# Design review: a nanobody against UPF0250 protein J057_03875

## The starting design and how it sits

The starting design is a 122-residue nanobody (VHH) directed at UPF0250 protein J057_03875 from Gammaproteobacteria. All structures and binding changes described here are computational predictions, not experimental observations.

Target sequence: MSEPQPPKIEFPCDYVIKVIGNAAPDFQEFVVEVVERHAPGITEADVTLNESRQGRFTSVQVKIVATGEPQLKALFEELKASGRVHMVL

Starting nanobody: QVQLVESGGGLVQAGGSLRLSCAASGRTFSIVVLAWFRRAPGKEREFVAAIHVLLGITYYTDSVKGRFTISRDHAKNTVSLQMNSLRPEDTAVYYCAAITDDRATEEFYDSWGQGTRVTVSA

The predicted pose of the binder on its target:
Amino acid sequence: MSEPQPPKIEFPCDYVIKVIGNAAPDFQEFVVEVVERHAPGITEADVTLNESRQGRFTSVQVKIVATGEPQLKALFEELKASGRVHMVL
Amino acid sequence: QVQLVESGGGLVQAGGSLRLSCAASGRTFSIVVLAWFRRAPGKEREFVAAIHVLLGITYYTDSVKGRFTISRDHAKNTVSLQMNSLRPEDTAVYYCAAITDDRATEEFYDSWGQGTRVTVSA
């Protein structure tokens, strides 16, 4: 009868975002620029690039320090609004 | 693993409304995104809508924007698709799908329901 409780995120925390879009030469740079505005201090070690097995998509993973849900939501909404992103995880 | 079961399909007249539901069970804590896809007769399965479980951010294919609304009932581990202003071209089998945190592939959706049929008559 009790409602299950989701895991509670404690901020600040490390958060790995995964940004998925069509493969393009500048996609990684675009993603990093947007993420840096919301979570400054990204280094090369924080960024991983992967292509899909079929080559249609590129995934950019960026490790950030997440400071709260408002920050994450603002970041995800800017990525979505760009028109270049299929999904942000 | 996650099991998904759709419900709410049926026959409706053009201009009408229908609400689909998807119940998730199993390792539901691992779900990152819940989504709806559809497959019309003779066509490929296509993305309809998705919701990010943590942040509530929604995604829609262009043909349904302003007509369909995806939402999540956190208490019941369900996702719903409210379909308004239905058109005959919305006729399809609708599938619920999930992305879990265990997936590393470009084929993001790793769990699928069996589908629920929606028929929109002129």
């Amino acid at each position: 009868m009790s409602e299950p409780q989701p895991p509670k995120i404690e901020f600040p925390c490390d958060y790995v975002i995964k940004v998925i879009g069509n493969a393009a030469p500048d996609f990684q740079e675009f993603v990093v620029e947007v993420v840096e505005r919301h979570a400054p201090g990204i280094t090369e070690a924080d960024v991983t690039l992967n292509e899909s097995r079929q080559g249609r998509f590129t995934s950019v993973q960026v490790k950030i320090v997440a400071t709260g849900e408002p920050q994450l939501k603002a970041l995800f909404e800017e990525l979505k609004a760009s028109g270049r992103v299929h999904m942000v995880l | 693993q996650v099991q998904l079961v759709e419900s709410g399909g049926g026959l409706v007249q053009a201009g009408g409304s229908l609400r689909l539901s998807c119940a998730a069970s199993g390792r539901t804590f691992s779900i990152v995104v819940l989504a709806w896809f559809r497959r019309a007769p003779g066509k490929e399965r296509e993305f309809v809508a998705a919701i990010h479980v943590l942040l509530g951010i929604t995604y829609y294919t262009d043909s349904v924007k302003g007509r369909f609304t995806i939402s999540r009932d956190h208490a019941k581990n369900t996702v719903s698709l409210q379909m308004n202003s239905l058109r005959p071209e919305d006729t399809a089998v609708y599938y619920c799908a999930a992305i879990t945190d265990d997936r590393a592939t470009e084929e993001f959706y790793d769990s699928w329901g069996q589908g629920t049929r929606v028929t929109v008559s002129a």

Numbering is sequential along each chain and follows no antibody scheme.

The binder's CDR2 lays His52, Leu55 and Ile57 around the target's helical Phe76, with Leu54 reaching target Ile9. Binder Tyr59 lies against target Lys80 and Met87 and hydrogen bonds to the backbone of Val88. From CDR1, Val32 and Val33 meet target Leu89 and Met87, respectively. In CDR3, Ile99 touches target Leu89, Phe108 rests on target Ile20, and Glu106 forms a salt bridge with target Arg53.

Each candidate makes substitutions in the best binder so far, called the template.

## CDR2 and CDR3 across the helical and strand surfaces

Phe29Ser/Ile57Val/Asp101Val leaves predicted affinity about the same. Binder Ile57 packs against target Phe76 and Glu77, whereas the shorter valine only grazes them and Lys80. Positions 29 and 101 have no lasting target contact before or after. A smaller aliphatic residue at 57 seems tolerable in this setting, and the starting design remains the template.

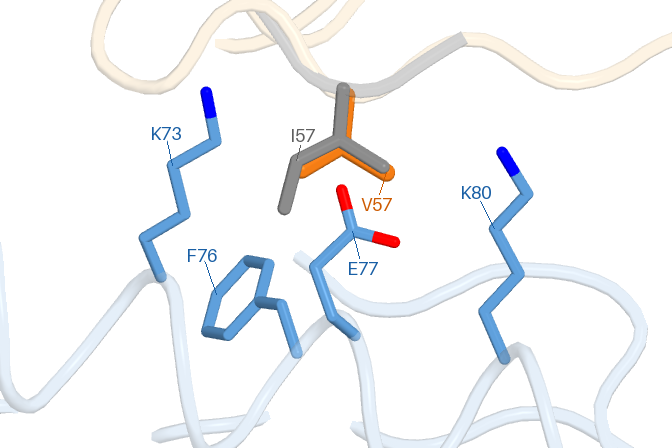
Ile57Val is shown with the old side chain in gray, the new one in orange, and target Lys73, Phe76, Glu77 and Lys80 in blue. The close-ups each come from a single predicted structure, whose polar contacts are dashed; the discussion ignores those that don't recur across predictions.

Asp101Tyr/Glu106Gly increases predicted affinity and becomes the template. The new tyrosine packs against target Val16, where aspartate had no steady partner. Glycine gives up the glutamate's contacts with target Ser52 and Arg53, salt bridge included, and only brushes Gln61. The pose shifts: binder Phe108 moves from target Ile20 to Val16, binder Ala50 replaces Val33 on target Met87, and binder Leu54 reaches target Glu69. Aromatic cover for Val16 and a more flexible loop may outweigh the lost salt bridge, but neither substitution is tested alone.

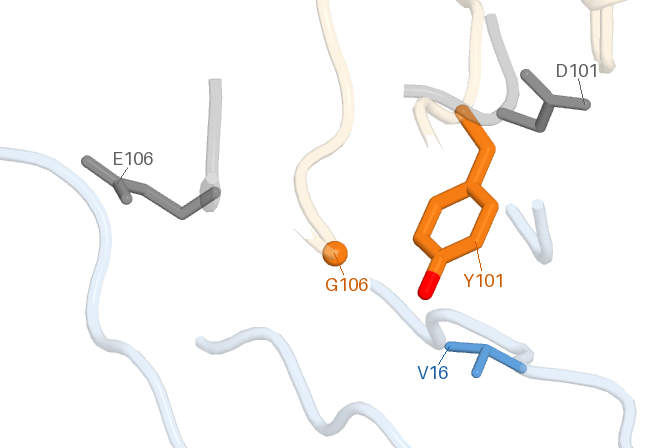
Glu106Gly and Asp101Tyr appear with target Val16, the old binder overlaid on the new pose.

With Leu55Arg/Gly106His, predicted affinity decreases sharply, and the template stays. No reliable pose emerges, so the new contacts are unknown. Binder Leu55 had been lying against target Glu69, Leu72 and Phe76, a largely nonpolar site that may suit a charged arginine poorly. Histidine at 106 could also contribute.

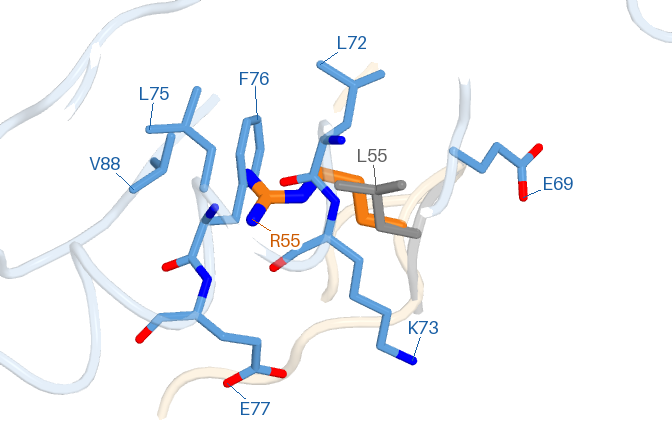
Leu55Arg is overlaid on the earlier pose, among target residues including Glu69, Leu72, Lys73 and Phe76.

Phe29Gly/Ile57Tyr brings a large decrease in predicted affinity and is dropped. In this template binder Phe29 packs against target Pro7, which glycine hardly reaches. Tyrosine at 57 keeps target Phe76 and Glu77, adds Lys80 and hydrogen bonds to Glu77, while binder Leu55 gains target Lys73. These gains do not explain the result; the cost may lie in a looser CDR1 or in accommodating the larger ring.

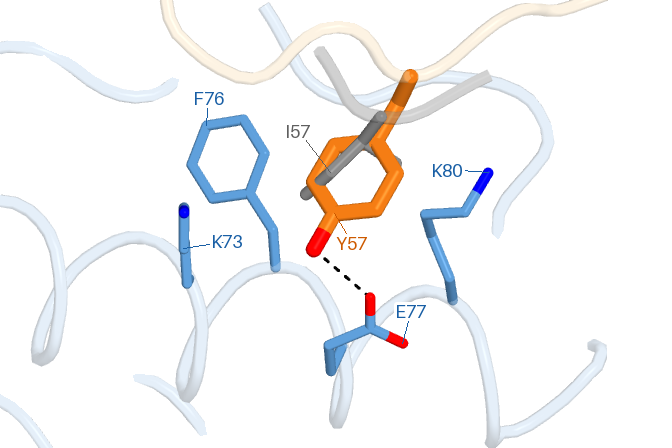
Ile57Tyr is drawn beside target Lys73, Phe76, Glu77 and Lys80.

Predicted affinity decreases with His52Asn/Tyr59Glu/Arg103Phe, which is not kept. Binder His52 packs against target Phe76 and Leu89, while asparagine only skims Tyr15 and Phe76. Glutamate at 59 retains the tyrosine's contacts, and position 103 trades a faint touch on target Asp14 for packing against Pro7 and Lys8. The pose shifts, adding contacts elsewhere but parting binder Val32, Ala50 and Ile57 from target Leu89, Met87 and Lys73. Thinner packing at the center is a plausible cause.

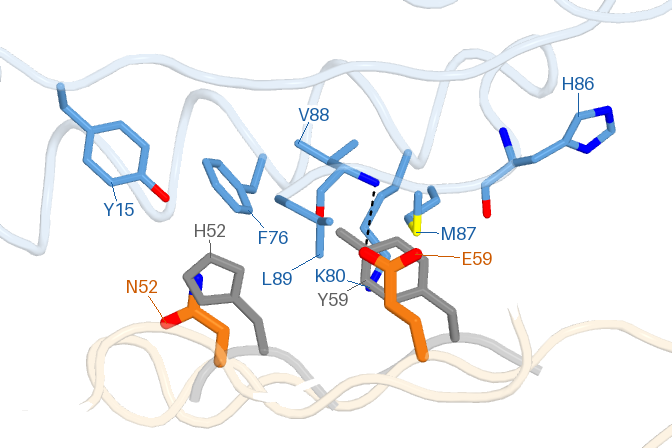
Tyr59Glu and His52Asn are shown with target residues including Tyr15, Phe76, Lys80, Met87 and Leu89.

For His52Trp/Tyr59Trp, predicted affinity decreases steeply, leaving the template in place. The candidate cannot be placed on the target with confidence. Both original residues already fit against the surface running from target Phe76 to Leu89, so there may be too little room for one or both indole rings.

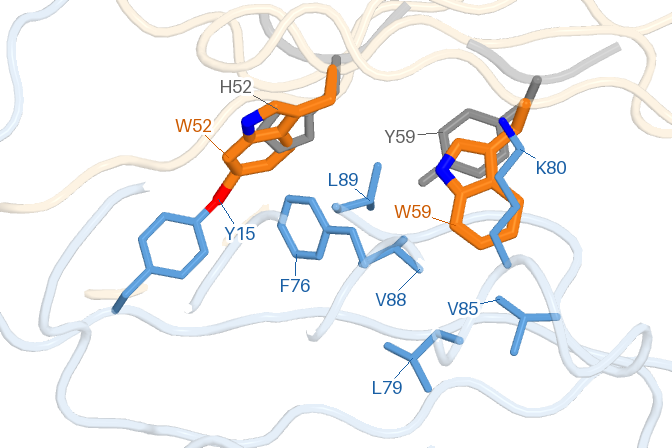
Tyr59Trp and His52Trp appear among target residues including Phe76, Lys80, Val88 and Leu89.

## The margins of the interface and target Leu89

Asp110Ala increases predicted affinity and is carried forward. Neither residue contacts the target steadily, although the backbone of binder Gly106 now hydrogen bonds to target Gln61. Since the substitution stands alone, the gain belongs to it. The effect is presumably indirect, perhaps through how CDR3 settles without the charge.

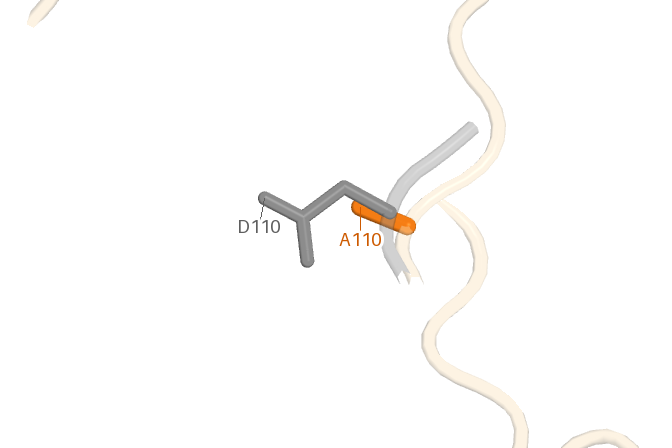
Asp110Ala is shown with no target residue near enough to draw.

Predicted affinity is essentially unchanged by Gly56Asp/Thr100Arg, so the template holds. Neither position engages the target before or after, which is consistent with both new charges lying outside the interface.

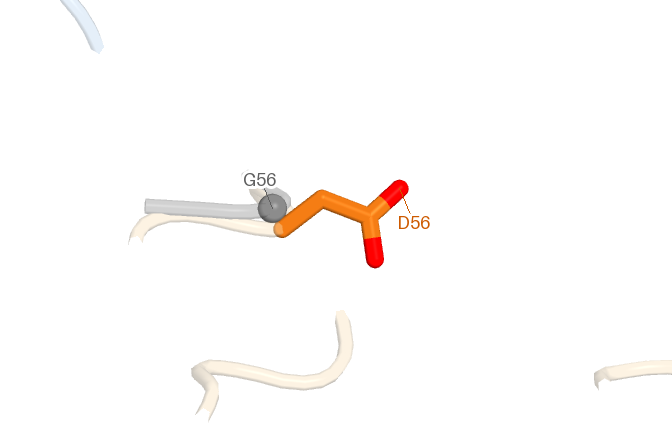
Gly56Asp appears with no target residue within drawing range.

With Val33Thr/Val53Ile/Thr100Arg, predicted affinity increases, and all three substitutions enter the template. Threonine at 33, similar in shape to valine, keeps that position's current contact with target Leu89. Positions 53 and 100 still have no steady partner, and binder Val32 loses its own contact with Leu89. The contacts do not explain the gain, and no single substitution can be credited.

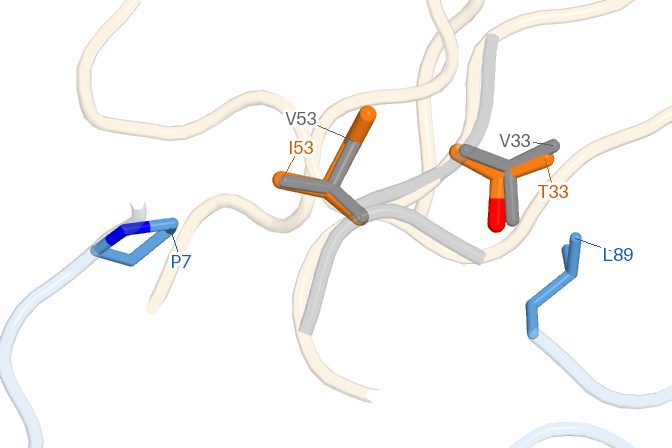
Val33Thr and Val53Ile are drawn with target Pro7 and Leu89.

## Around target Phe76, Val16 and Met87

Leu55Tyr decreases predicted affinity greatly and is set aside. Leucine here sits against target Leu72, Lys73 and Phe76; tyrosine keeps these and adds Glu69. Binder Phe47 and Tyr59 also gain target His86, but the neighboring binder Leu54 loses target Ile9 and Tyr15. The larger ring seems to fit only at the expense of nearby packing.

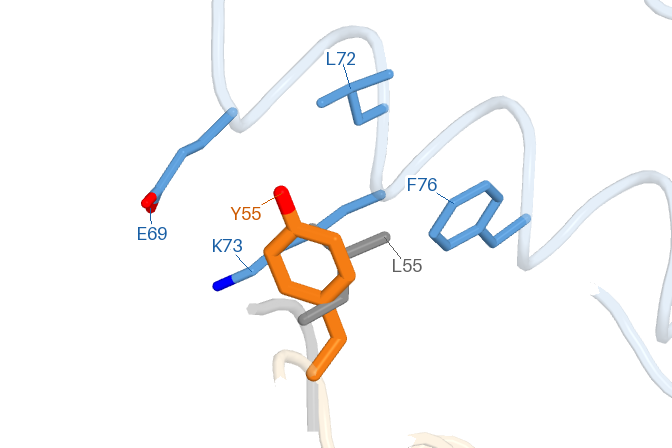
Leu55Tyr is shown against target Glu69, Leu72, Lys73 and Phe76.

Ile57Gln/Tyr101Phe produces a large decrease in predicted affinity and is not adopted. Glutamine holds target Phe76 but loses Glu77, phenylalanine still covers target Val16, and binder Leu54 loses target Tyr15. A flexible polar side chain may be a poor replacement for the branched isoleucine, though a role for the missing tyrosine hydroxyl cannot be excluded.

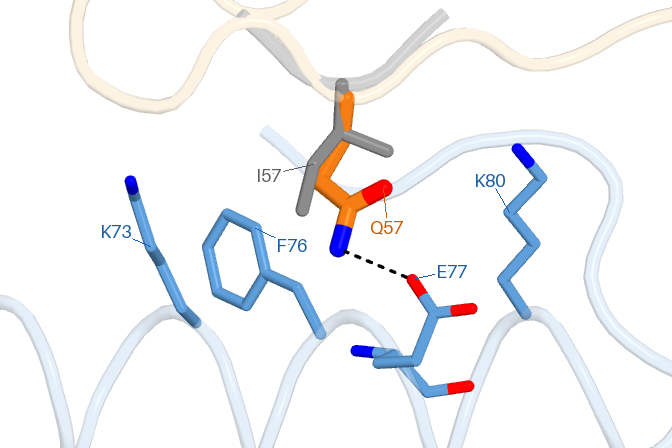
Ile57Gln appears beside target Lys73, Phe76, Glu77 and Lys80.

Predicted affinity decreases sharply with Leu54Glu/Ile57Tyr, and the template stands. Binder Leu54 packs against target Ile9, Tyr15 and Glu69, whereas glutamate merely grazes Ile9 and may be repelled by Glu69. Tyrosine at 57 keeps the isoleucine's partners and hydrogen bonds to target Glu77 and the Lys73 backbone. The pose shifts, and binder Leu55 loses Lys73. Again, new hydrogen bonds from position 57 do not rescue a candidate.

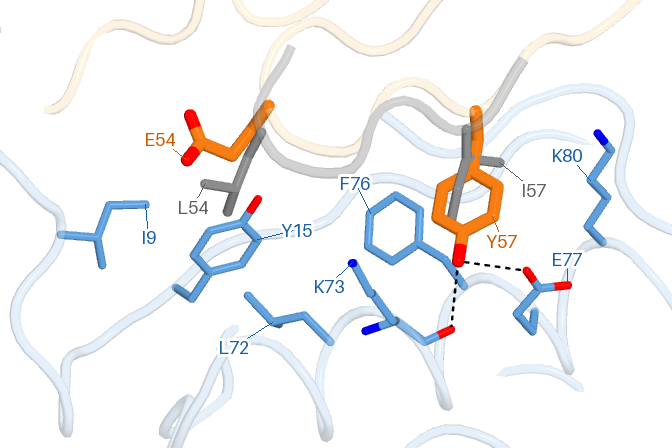
Ile57Tyr and Leu54Glu are drawn with target residues including Ile9, Tyr15, Lys73, Phe76 and Glu77.

Tyr101Gly/Gly106Glu/Phe108Glu decreases predicted affinity by a wide margin and is discarded. Binder Phe108 spans target Val16, Ile17, Lys18, Gln61 and Leu89, and glutamate replaces all this with a salt bridge to Lys18. Glycine at 101 scarcely reaches Val16, and position 106 loses its backbone hydrogen bond to Gln61. The charge pair apparently cannot make up for uncovering so much strand surface.

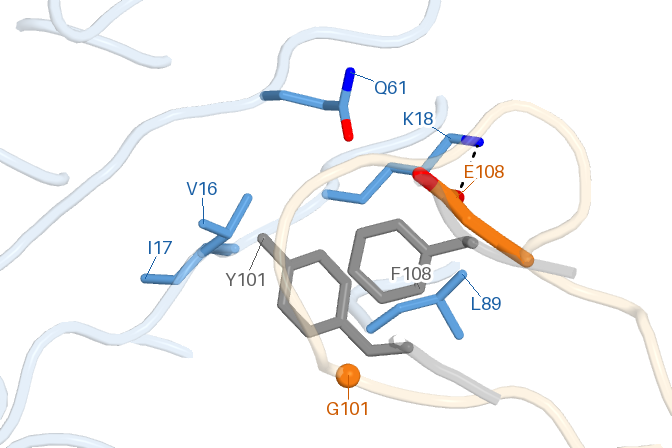
Phe108Glu and Tyr101Gly are shown with target Val16, Ile17, Lys18, Gln61 and Leu89.

For Ile57Arg/Arg103Asn, the decrease in predicted affinity is large, and the template is retained. There is no dependable pose to inspect. Binder Arg103 has no steady contact in the template, so suspicion falls on replacing Ile57, which rests on target Phe76 and Glu77. Arginine could in principle pair with Glu77, but it would also bring positive charge near target Lys73 and Lys80.

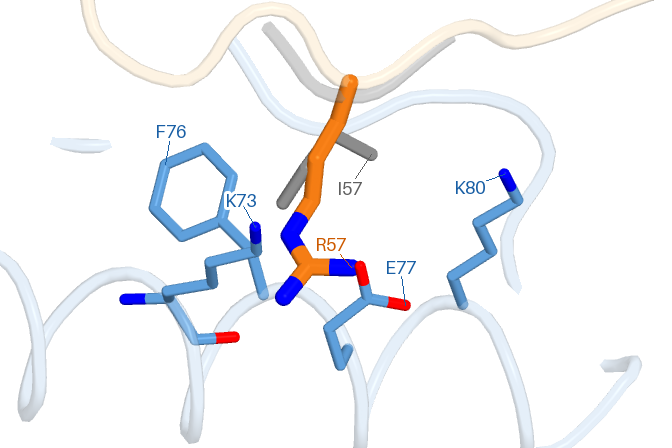
Ile57Arg is overlaid on the earlier pose, with target Lys73, Phe76, Glu77 and Lys80.

Ile57Val/Phe108Lys decreases predicted affinity steeply and is not carried forward. Its placement on the target is uncertain. Valine at 57 appears tolerable in the starting design, which points toward the loss of the Phe108 ring and a new positive charge beside target Lys18. The template has changed since then, however, so valine may share the cost.

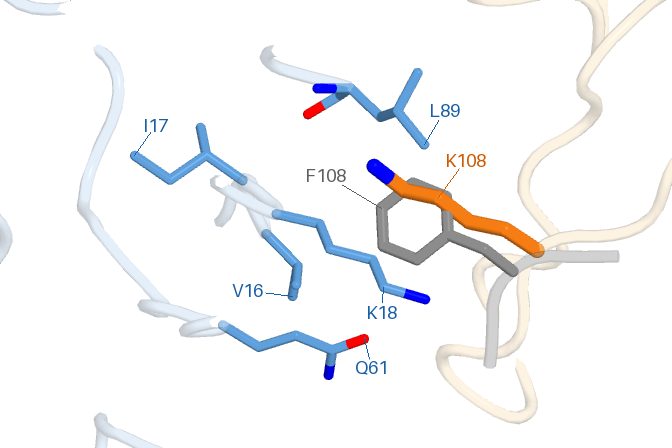
Phe108Lys appears with target Val16, Ile17, Lys18, Gln61 and Leu89.

With Tyr59Val alone, predicted affinity decreases greatly, and the template stays. Tyrosine stretches across target Lys80, Met87 and Val88, while valine reaches only Lys80. Elsewhere, binder Phe47 gains target His86 and binder Leu54 loses target Tyr15. Position 59 appears to need enough length to bridge helix and strand.

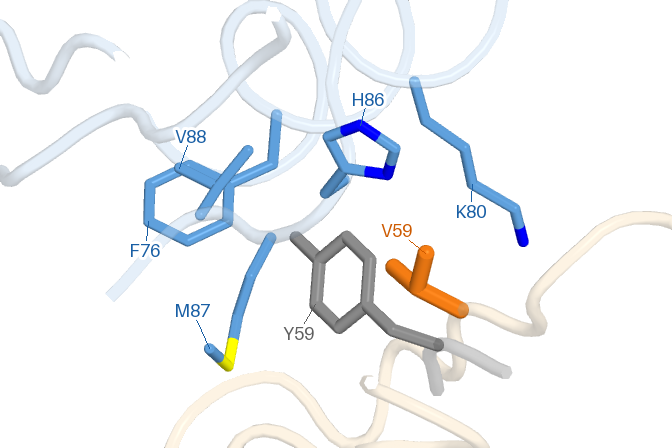
Tyr59Val is drawn with target Phe76, Lys80, His86, Met87 and Val88.

## The whole interface

The best design carries Val33Thr/Val53Ile/Thr100Arg/Asp101Tyr/Glu106Gly/Asp110Ala. Its predicted affinity is far higher than that of the starting design, and its interface is modelled with confidence.

Final nanobody: QVQLVESGGGLVQAGGSLRLSCAASGRTFSIVTLAWFRRAPGKEREFVAAIHILLGITYYTDSVKGRFTISRDHAKNTVSLQMNSLRPEDTAVYYCAAIRYDRATGEFYASWGQGTRVTVSA

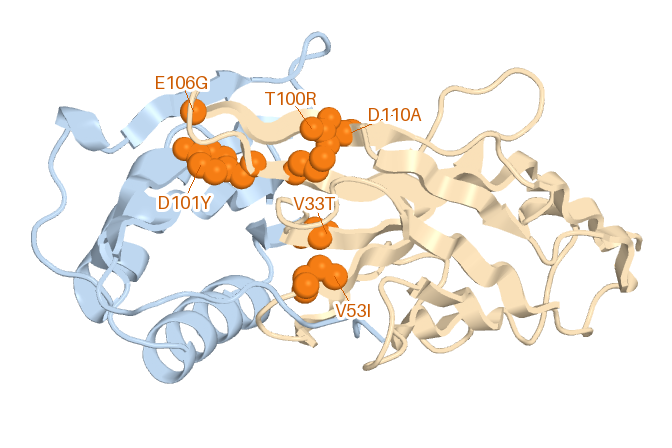
The final complex shows the target in pale blue and the binder in pale orange, with side chains that differ from the start as orange spheres.

The predictions favor keeping the CDR2 contact residues: His52 against target Phe76 and Leu89, Leu54 toward target Ile9 and Tyr15, and medium-sized aliphatic side chains at 55 and 57 around Phe76. Binder Tyr59 links target Lys80 to the Met87 strand, supported by binder Phe47, Ala50 and the Thr58 backbone. The evidence is clearest for Leu55 and Tyr59, each replaced in isolation.

In CDR3, the predictions favor Tyr101 over target Val16 and Phe108 across the neighboring strand surface, with binder Ile99 and CDR1's Thr33 flanking target Leu89. They also favor glycine at 106, whose backbone bonds to target Gln61, and alanine over aspartate at 110.

They argue against charges at binder positions 54, 55, 57 and 108, larger aromatic rings in CDR2, and a short side chain at 59, although most of this rests on combined substitutions. An extra hydrogen bond or salt bridge is not expected to repay the loss of well-fitted nonpolar packing on this target.